How does a helical binder grip a surface made of strands, loops and a helix, where small nonpolar side chains lie among polar groups and acids? It has to cover the nonpolar patches without stranding the polar atoms between them. Our target is an RNA-binding S4 domain-containing protein from Pseudomonadota, and our binder is an 89-residue miniprotein.

Target sequence: MNDDAETRIDKWLWAARFFKTRGLAKTAIDGGHVHINGTRAKPARCVHPGDTLDLTIGERKITLVVAGLSNTRGPAPVAQQLYAETPESLARAEAARAERRLGQPVRTGGRPTKRDRRAIHRFNEGADR

Starting binder: SLLDELMLRSLESWFNIVRFQIKKRDKDMAAELRKEFNEAKKTKDPKERIDKMFDVIDKFIERLARLSSRFAGFRDNFREIFAKYRESQ

Structure prediction before any mutation:
């Protein structure tokens, strides 16, 4: 049982705790929600350190670099060592959070300023490469 | 700035991952990495801190790739990300 052996992407996604089961991971891959190095993934495709994955999970778009392989699903701190999320992906998540807050009708003058929205969107555009 | 803060968080994540992989193979090298990274984090200026933290990780990610060639792509992606950050400054 060599944890450094080849790992199928469906198993890896489960081991990294992006999906609760391999079946759910396979369904997401078959639905086109997983890309590896810019190409739509198939469940049997193997992953290696350095591969870039683009995941769509619900409304979240996550870009990560594979750092380690695992054929077992450990606790969250161990799973988090299997990958590194890119700064651009983190920036997308922050921009999305800011947009959700701006869309909530909560207070007098609750509309965001054009300046605030432009700054967040401009940053997000630069990060989406 | 927000980008600087996100880059600092990303560099911490890369450090933890590189240290974890090195520790499996060479505990003394992992300790060297931790010591040097902690020194880089003491830098007061955020942009200088980012550069120093990057330089430490770059040194040890290269060593990791020499210990196991499967990490060559991981190293190359790290370097590409930082090059993009520098171009944005």
């Amino acid at each position: 049982m060599n944890d450094d052996a080849e790992t199928r992407i469906d198993k890896w996604l489960w081991a990294a705790r992006f999906f609760k089961t391999r079946g759910l991971a396979k369904t997401a891959i078959d639905g086109g929600h997983v890309h590896i190095n810019g190409t739509r993934a198939k469940p049997a495709r193997c992953v290696h350190p350095g591969d870039t994955l683009d995941l769509t999970i619900g409304e979240r778009k996550i870009t990560l670099v594979v750092a380690g392989l695992s054929n077992t699903r450990g606790p969250a701190p161990v799973a988090q060592q299997l990958y590194a999320e890119t700064p651009e992906s983190l920036a997308r998540a922050e921009a999305a959070r800011a947009e959700r807050r701006l869309g909530q009708p909560v207070r007098t003058g609750g509309r965001p300023t054009k300046r605030d929205r432009r700054a967040i969107h401009r940053f997000n555009e630069g990060a989406d490469r | 700035s927000l980008l600087d803060e996100l880059m600092l968080r990303s560099l911490e994540s890369w450090f933890n991952i590189v240290r974890f992989q090195i520790k499996k193979r060479d505990k003394d090298m992992a300790a060297e990495l931790r010591k040097e990274f902690n020194e880089a984090k003491k830098t007061k200026d955020p942009k200088e801190r980012i550069d120093k933290m990057f330089d430490v990780i770059d040194k040890f990610i290269e060593r990791l790739a020499r210990l196991s060639s499967r990490f060559a792509g991981f190293r190359d992606n790290f370097r590409e990300i930082f090059a993009k950050y520098r171009e944005s400054q």

Every structure and every change in binding described here is computed, not measured. Each design makes substitutions in the incumbent, the best binder so far, and is compared with it.

## Design 1: positions 13 and 74

In the binder's first helix, S13 grazes target A84; in its fourth, F74 rests on target V65, V66 and A67. What does S13Q+F74M do to binding?

It enhances predicted binding, and this design becomes the incumbent. Q13 hydrogen-bonds to the backbone of target E85, while M74 packs against A67. Glutamine's longer reach may explain the gain, though the two substitutions arrive together.

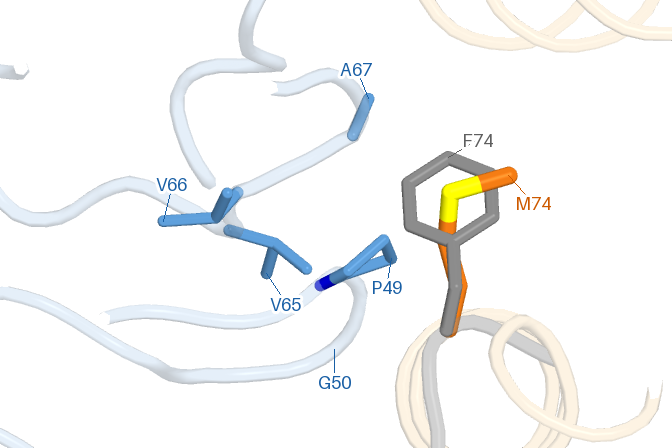
F74M beside target V65, V66 and A67, with the old side chain gray, the new one orange and target residues blue. Each close-up shows one of several predicted models, with close polar atoms joined by dashes; the discussion ignores those that don't recur across predictions.

## Design 2: position 20

Binder F20, in the first helix, leans on target Q81. Does the binder attach better after F20L?

No, it is predicted to attach about as before, so the incumbent stays. Leucine also packs against Q81, suggesting that this contact needs no aromatic ring.

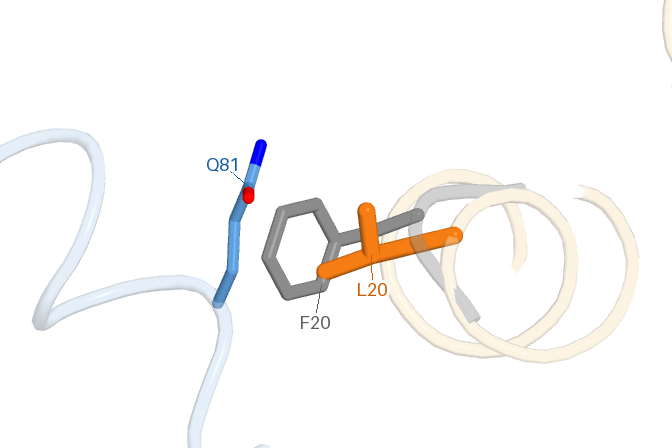
F20L beside target Q81.

## Design 3: positions 13 and 84

Binder Q13 has its backbone hydrogen bond, and K84, in the fourth helix, brushes target E88. Is it true that Q13T+K84W binds more poorly than the incumbent?

Yes, far more poorly in the prediction. W84 covers target P87 and E88, but T13 only packs against A84. Binder M7 also leaves target P87, and binder R9 loses its salt bridge to E94. Threonine is probably too short for the hydrogen bond, although the bulky tryptophan may share responsibility.

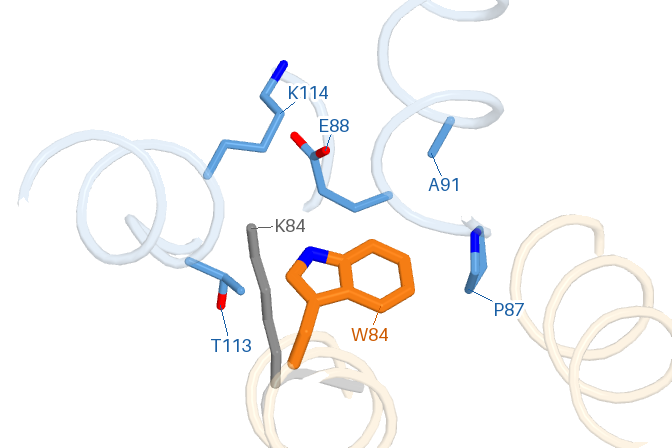
K84W near target P87 and E88, with the old binder laid onto the new pose.

## Design 4: positions 20 and 70

Binder F20 contacts target Q81, while R70, in the fourth helix, lies against target D3. How does F20W+R70M affect binding?

Predicted binding is essentially unchanged. W20 hydrogen-bonds to target Q81 and reaches L82, and M70 settles on P49. These new contacts bring no net advantage, so neither substitution is kept.

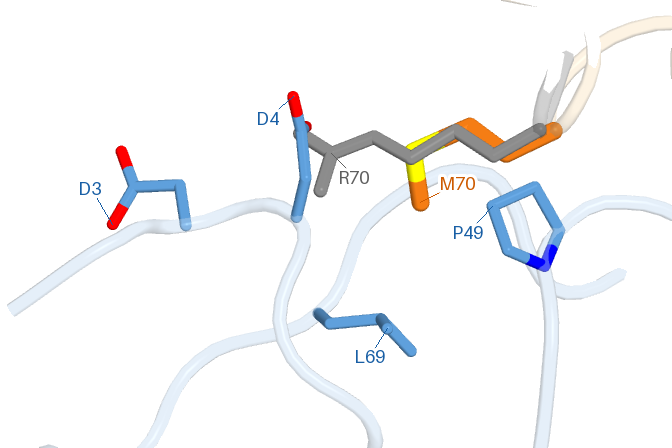
R70M near target D3, D4 and P49.

## Design 5: position 6

Binder L6, in the first helix, presses against L90 and A91 in a target helix. Will L6G attach better?

Yes, the model has it attaching better, and it becomes the incumbent. Glycine hardly touches the target, but binder L2 gains target A95, and binder L3 gains P87 and E88. Glycine usually costs helix stability; here, removing the side chain seems to let the neighbors settle closer.

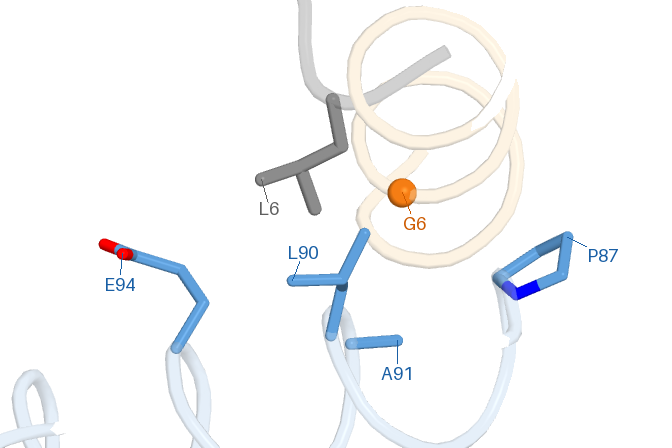
L6G facing target P87, L90 and A91.

## Design 6: positions 2, 12 and 21

Along the binder's first helix, L2 rests on target E94 and A95, E12 has no steady partner, and Q21 skims target A67. Would you expect L2I+E12M+Q21S to bind more poorly?

It does, by a large predicted margin. I2 keeps those contacts and adds target A91, M12 reaches A127, and S21 has no lasting contact. Binder I17 loses target Y83, and binder N77 loses its hydrogen bond to T52. These losses may matter, but we cannot trace them to one substitution.

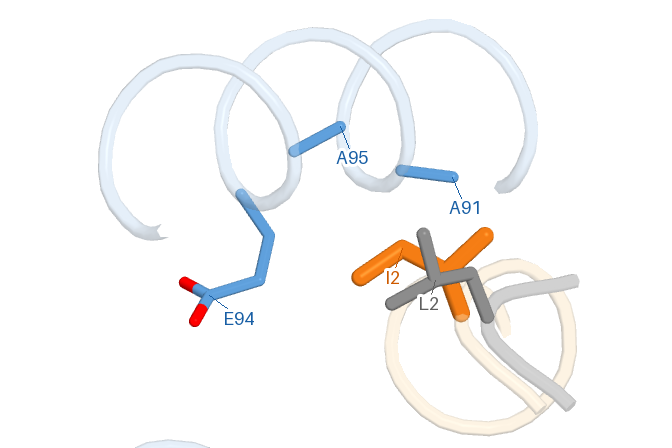
L2I against target A91, E94 and A95.

## Design 7: positions 7, 21 and 77

Binder M7 sits on target P87, and Q21 skims A67. In the fourth helix, binder N77 hydrogen-bonds to target T52 and the G50 backbone while touching V65. What follows from M7F+Q21H+N77L?

Predicted binding is greatly impaired. F7 stays on target P87, which binder L3 loses, and H21 bonds to the A67 backbone. L77 merely packs against G50. Leucine cannot make either of asparagine's hydrogen bonds, a plausible cause, though it is not tested alone.

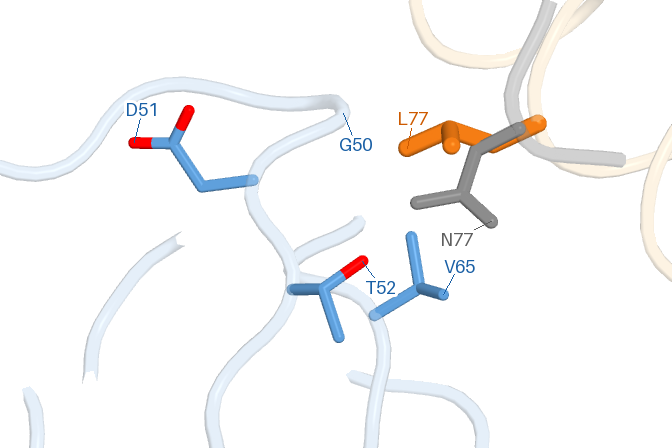
N77L near target G50, T52 and V65.

## Design 8: position 71

Binder F71, in the fourth helix, makes glancing contact with target A67. Does F71R improve attachment?

No, the computed result is about the same, and the incumbent stands. Arginine forms a salt bridge with target D4, packs on P49 and bonds to the A67 backbone. Perhaps the cost of taking these polar groups out of water offsets their pairing.

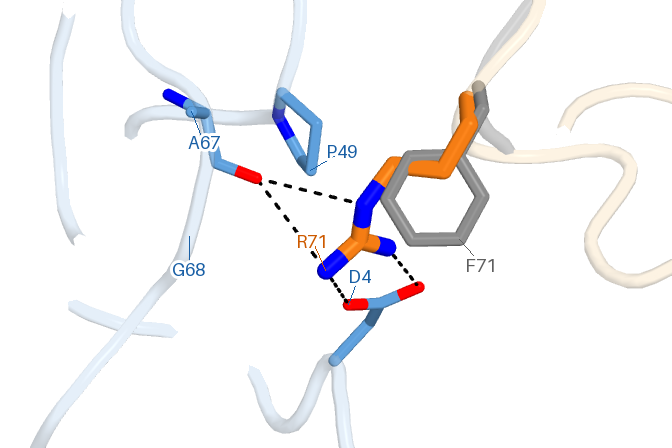
F71R near target D4, P49 and A67.

## Design 9: positions 10, 14 and 20

In the binder's first helix, S10 touches target P87 and hydrogen-bonds to the E85 backbone, W14 covers V65 and A84, and F20 meets Q81. Is S10M+W14F+F20Y a weaker binder?

No, it is predicted to bind more strongly, and all three substitutions enter the incumbent. M10 gives up the hydrogen bond but packs on target P87, F14 and Y20 keep their predecessors' partners, and binder L2 gains A91. A better nonpolar fit is plausible, but no single substitution can claim the credit.

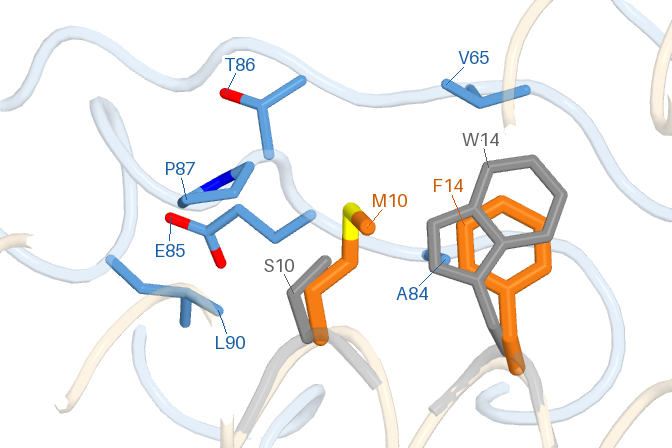
S10M+W14F over target V65, A84, E85 and P87.

## Design 10: positions 3 and 34

Binder L3 lies on target P87 and E88, whereas R34, in the second helix, has no steady target contact. What does L3M+R34E do?

It leaves predicted binding much as it is. Methionine, another flexible nonpolar residue, keeps both contacts, and the reversed charge at position 34 apparently lies too far from the target to matter.

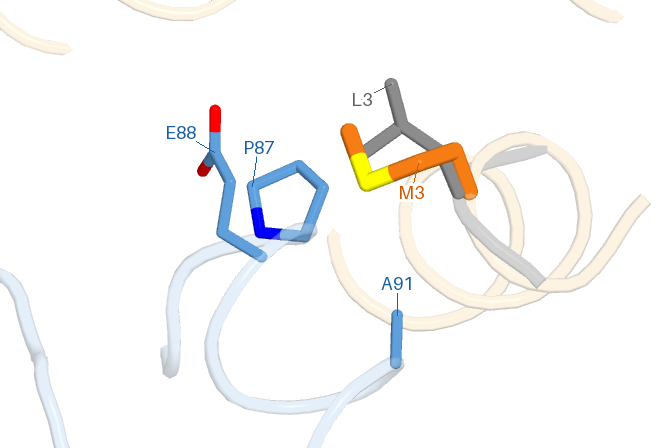
L3M beside target P87 and E88.

## Design 11: positions 16 and 20

Binder N16 brushes target Q81, and Y20 packs against it. Is attachment any better with N16K+Y20Q?

No, it is modelled as about equal. Both new side chains only graze Q81. Losing the ring's packing costs little here, which suggests that this edge contributes modestly.

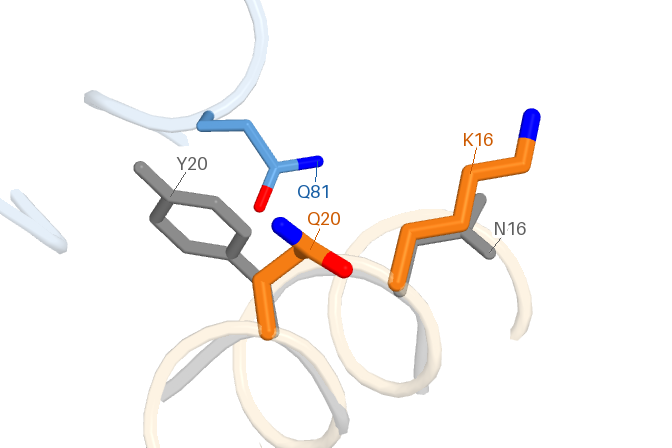
N16K+Y20Q around target Q81.

## Design 12: positions 6 and 9

Binder G6 scarcely touches target P87 and L90. Binder R9 packs on L90, close to the like charge of target R97. Does G6L+R9D weaken binding?

Yes, the predicted loss is large. L6 regains target L90 and A91, while D9 hardly reaches L90. Binder L2 loses A91 and A95, and binder L3 loses P87. This roughly reverses design 5, suggesting that leucine props the helices apart, though aspartate may contribute too.

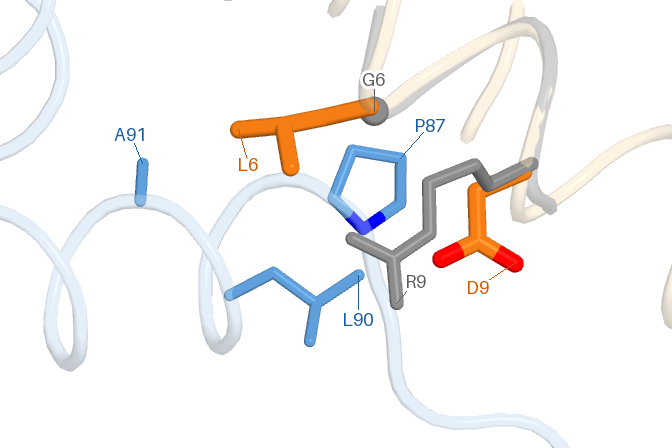
G6L+R9D near target P87, L90 and A91, with the old binder laid onto the new pose.

## Design 13: positions 3, 9 and 81

Binder L3 contacts target P87 and E88, R9 contacts L90, and I81, in the fourth helix, contacts P87. What is the effect of L3K+R9A+I81M?

It sharply impairs predicted binding. M81 spreads across target V65, T86 and P87, but K3 holds no steady contact and A9 only skims L90. Binder L2 also loses A91, and binder F14 loses V65. Putting a charge in place of leucine's packing is one likely cause among the three.

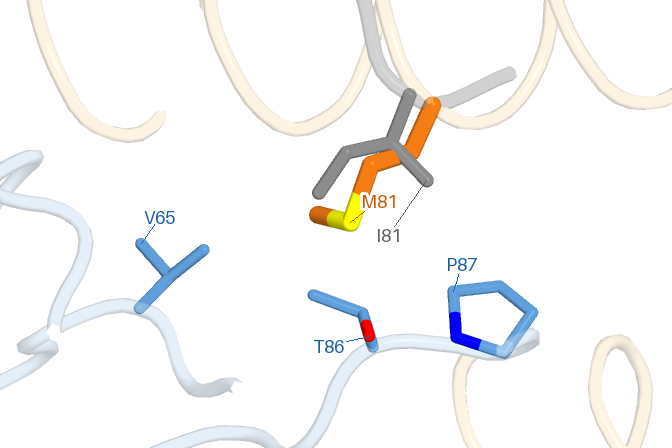
I81M beside target V65, T86 and P87.

## Design 14: position 10

Binder M10 rests on target P87. Does the larger side chain of M10F give better attachment?

No, the prediction is about as before. Phenylalanine contacts target A84 and T86 as well as P87. There is room for a ring, but methionine may already cover the surface that counts.

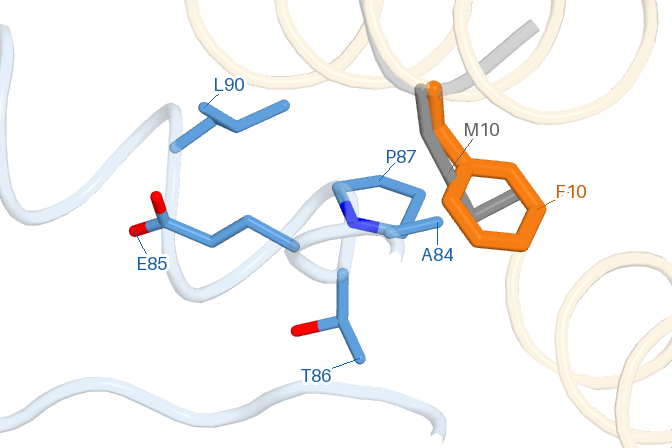
M10F over target A84, T86 and P87.

## Design 15: position 81

Binder I81 also rests on target P87. Is it true that I81N binds more poorly?

No, computed binding is comparable. Asparagine contacts target T86 instead, so isoleucine's packing against the proline appears dispensable.

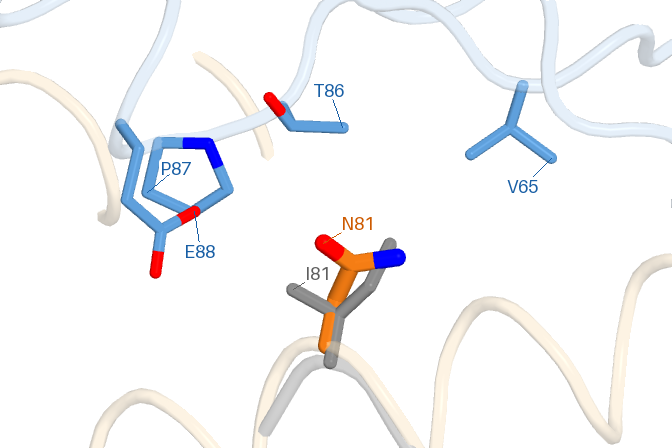
I81N near target T86 and P87.

## Design 16: position 74

Binder M74 lies against target P49 and A67. What happens when M74F restores the starting residue?

Predicted binding hardly changes. F74 adds target V65 and V66, while binder F14 loses V65. Either side chain seems adequate, which points toward S13Q as the useful part of design 1, although the surroundings have since changed.

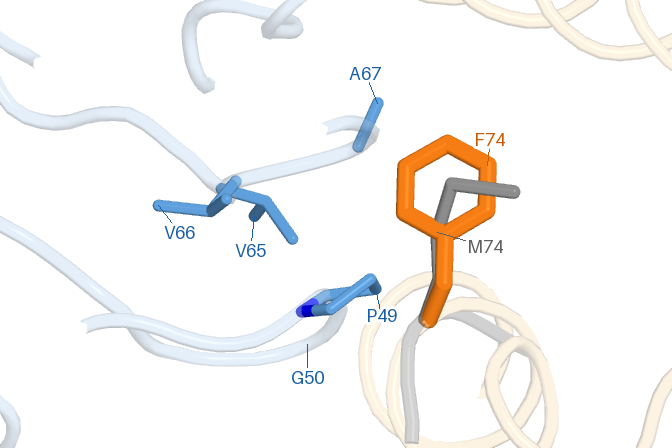
M74F against target P49, V65, V66 and A67.

## Design 17: positions 9 and 81

Binder R9 meets target L90 near R97, and binder I81 meets P87. Does R9L+I81H attach better?

No, it is predicted to attach less well. L9 keeps target L90 and removes the like-charge pairing, while H81 shifts to T86, as asparagine does without penalty. These contacts do not explain the decline.

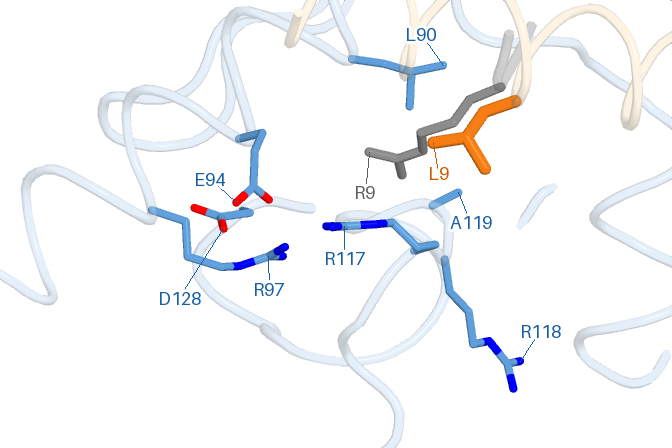
R9L near target L90, E94 and R97.

## Design 18: positions 2 and 17

Binder L2 packs along target A91, E94 and A95, while I17, in the first helix, sits among target A67, Q81 and A84. Should we expect weaker binding from L2E+I17M?

Yes, much weaker according to the model. M17 keeps its partners and adds target Y83, but E2 loses A95 and brings its negative charge close to target E94. Repulsion is a reasonable suspect, though methionine's effect cannot be separated.

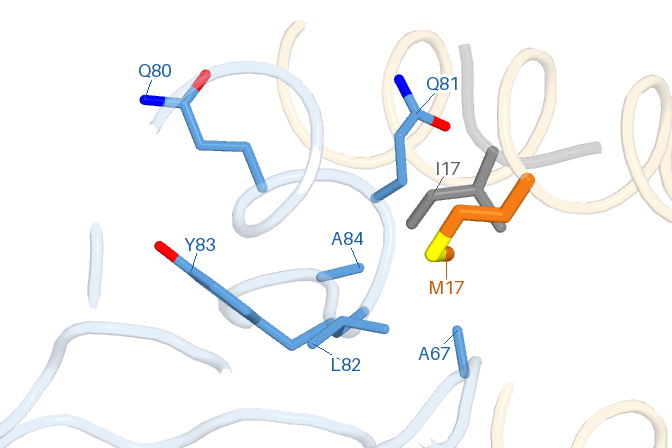
I17M among target A67, Q81, Y83 and A84.

## Design 19: position 9

Binder R9 still rests on target L90, near R97. What does R9G do by itself?

It leaves predicted binding about level. Glycine scarcely touches L90, so arginine seems dispensable. Its removal alone is therefore unlikely to explain designs 12, 13 and 17, although their particular replacements could still be unfavorable.

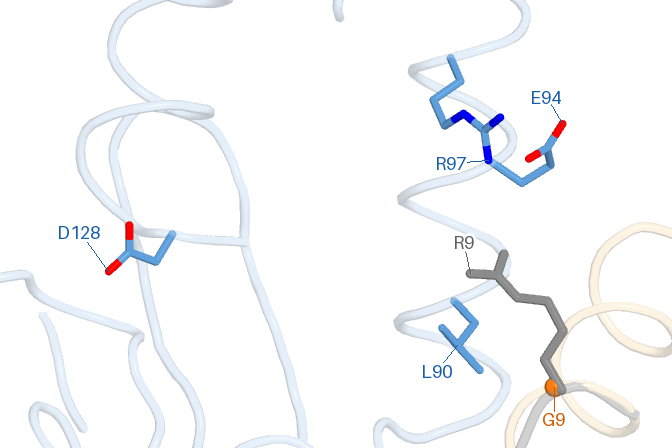
R9G near target L90, E94 and R97.

## What this target wants

The best binder overall is design 9, carrying L6G+S10M+S13Q+W14F+F20Y+F74M. It is predicted to bind far better than the start, with a confidently modelled interface.

Its sequence: SLLDEGMLRMLEQFFNIVRYQIKKRDKDMAAELRKEFNEAKKTKDPKERIDKMFDVIDKFIERLARLSSRFAGMRDNFREIFAKYRESQ

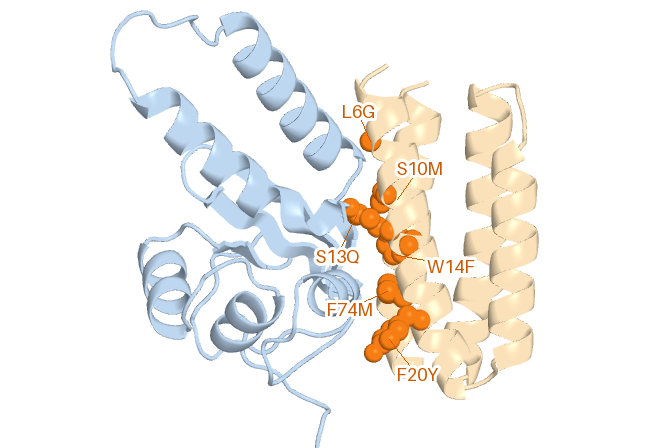
The final complex, with the target pale blue, the binder pale orange and side chains that differ from the start as orange spheres.

The predictions favor nonpolar packing along the binder's first helix: leucine at 2 against target A91, E94 and A95, leucine or methionine at 3, methionine at 7, and methionine or phenylalanine at 10, the last three meeting target P87. Glycine at 6 appears to make room for this fit. Binder F14 and I17 cover target V65, A67 and A84, and methionine or phenylalanine at 74 extends the patch to target P49.

They also favor keeping two polar anchors: binder Q13 to the target's E85 backbone, and binder N77 to target G50 and T52. Binder positions 20, 71 and 81 tolerate some variety, and extra contacts there bring no clear predicted gain.

Avoid leucine at binder position 6. With less certainty, since these substitutions come only in combinations, the predictions also argue against charge at 2 or 3, isoleucine at 2, and replacing either polar anchor with a side chain that cannot make its hydrogen bonds.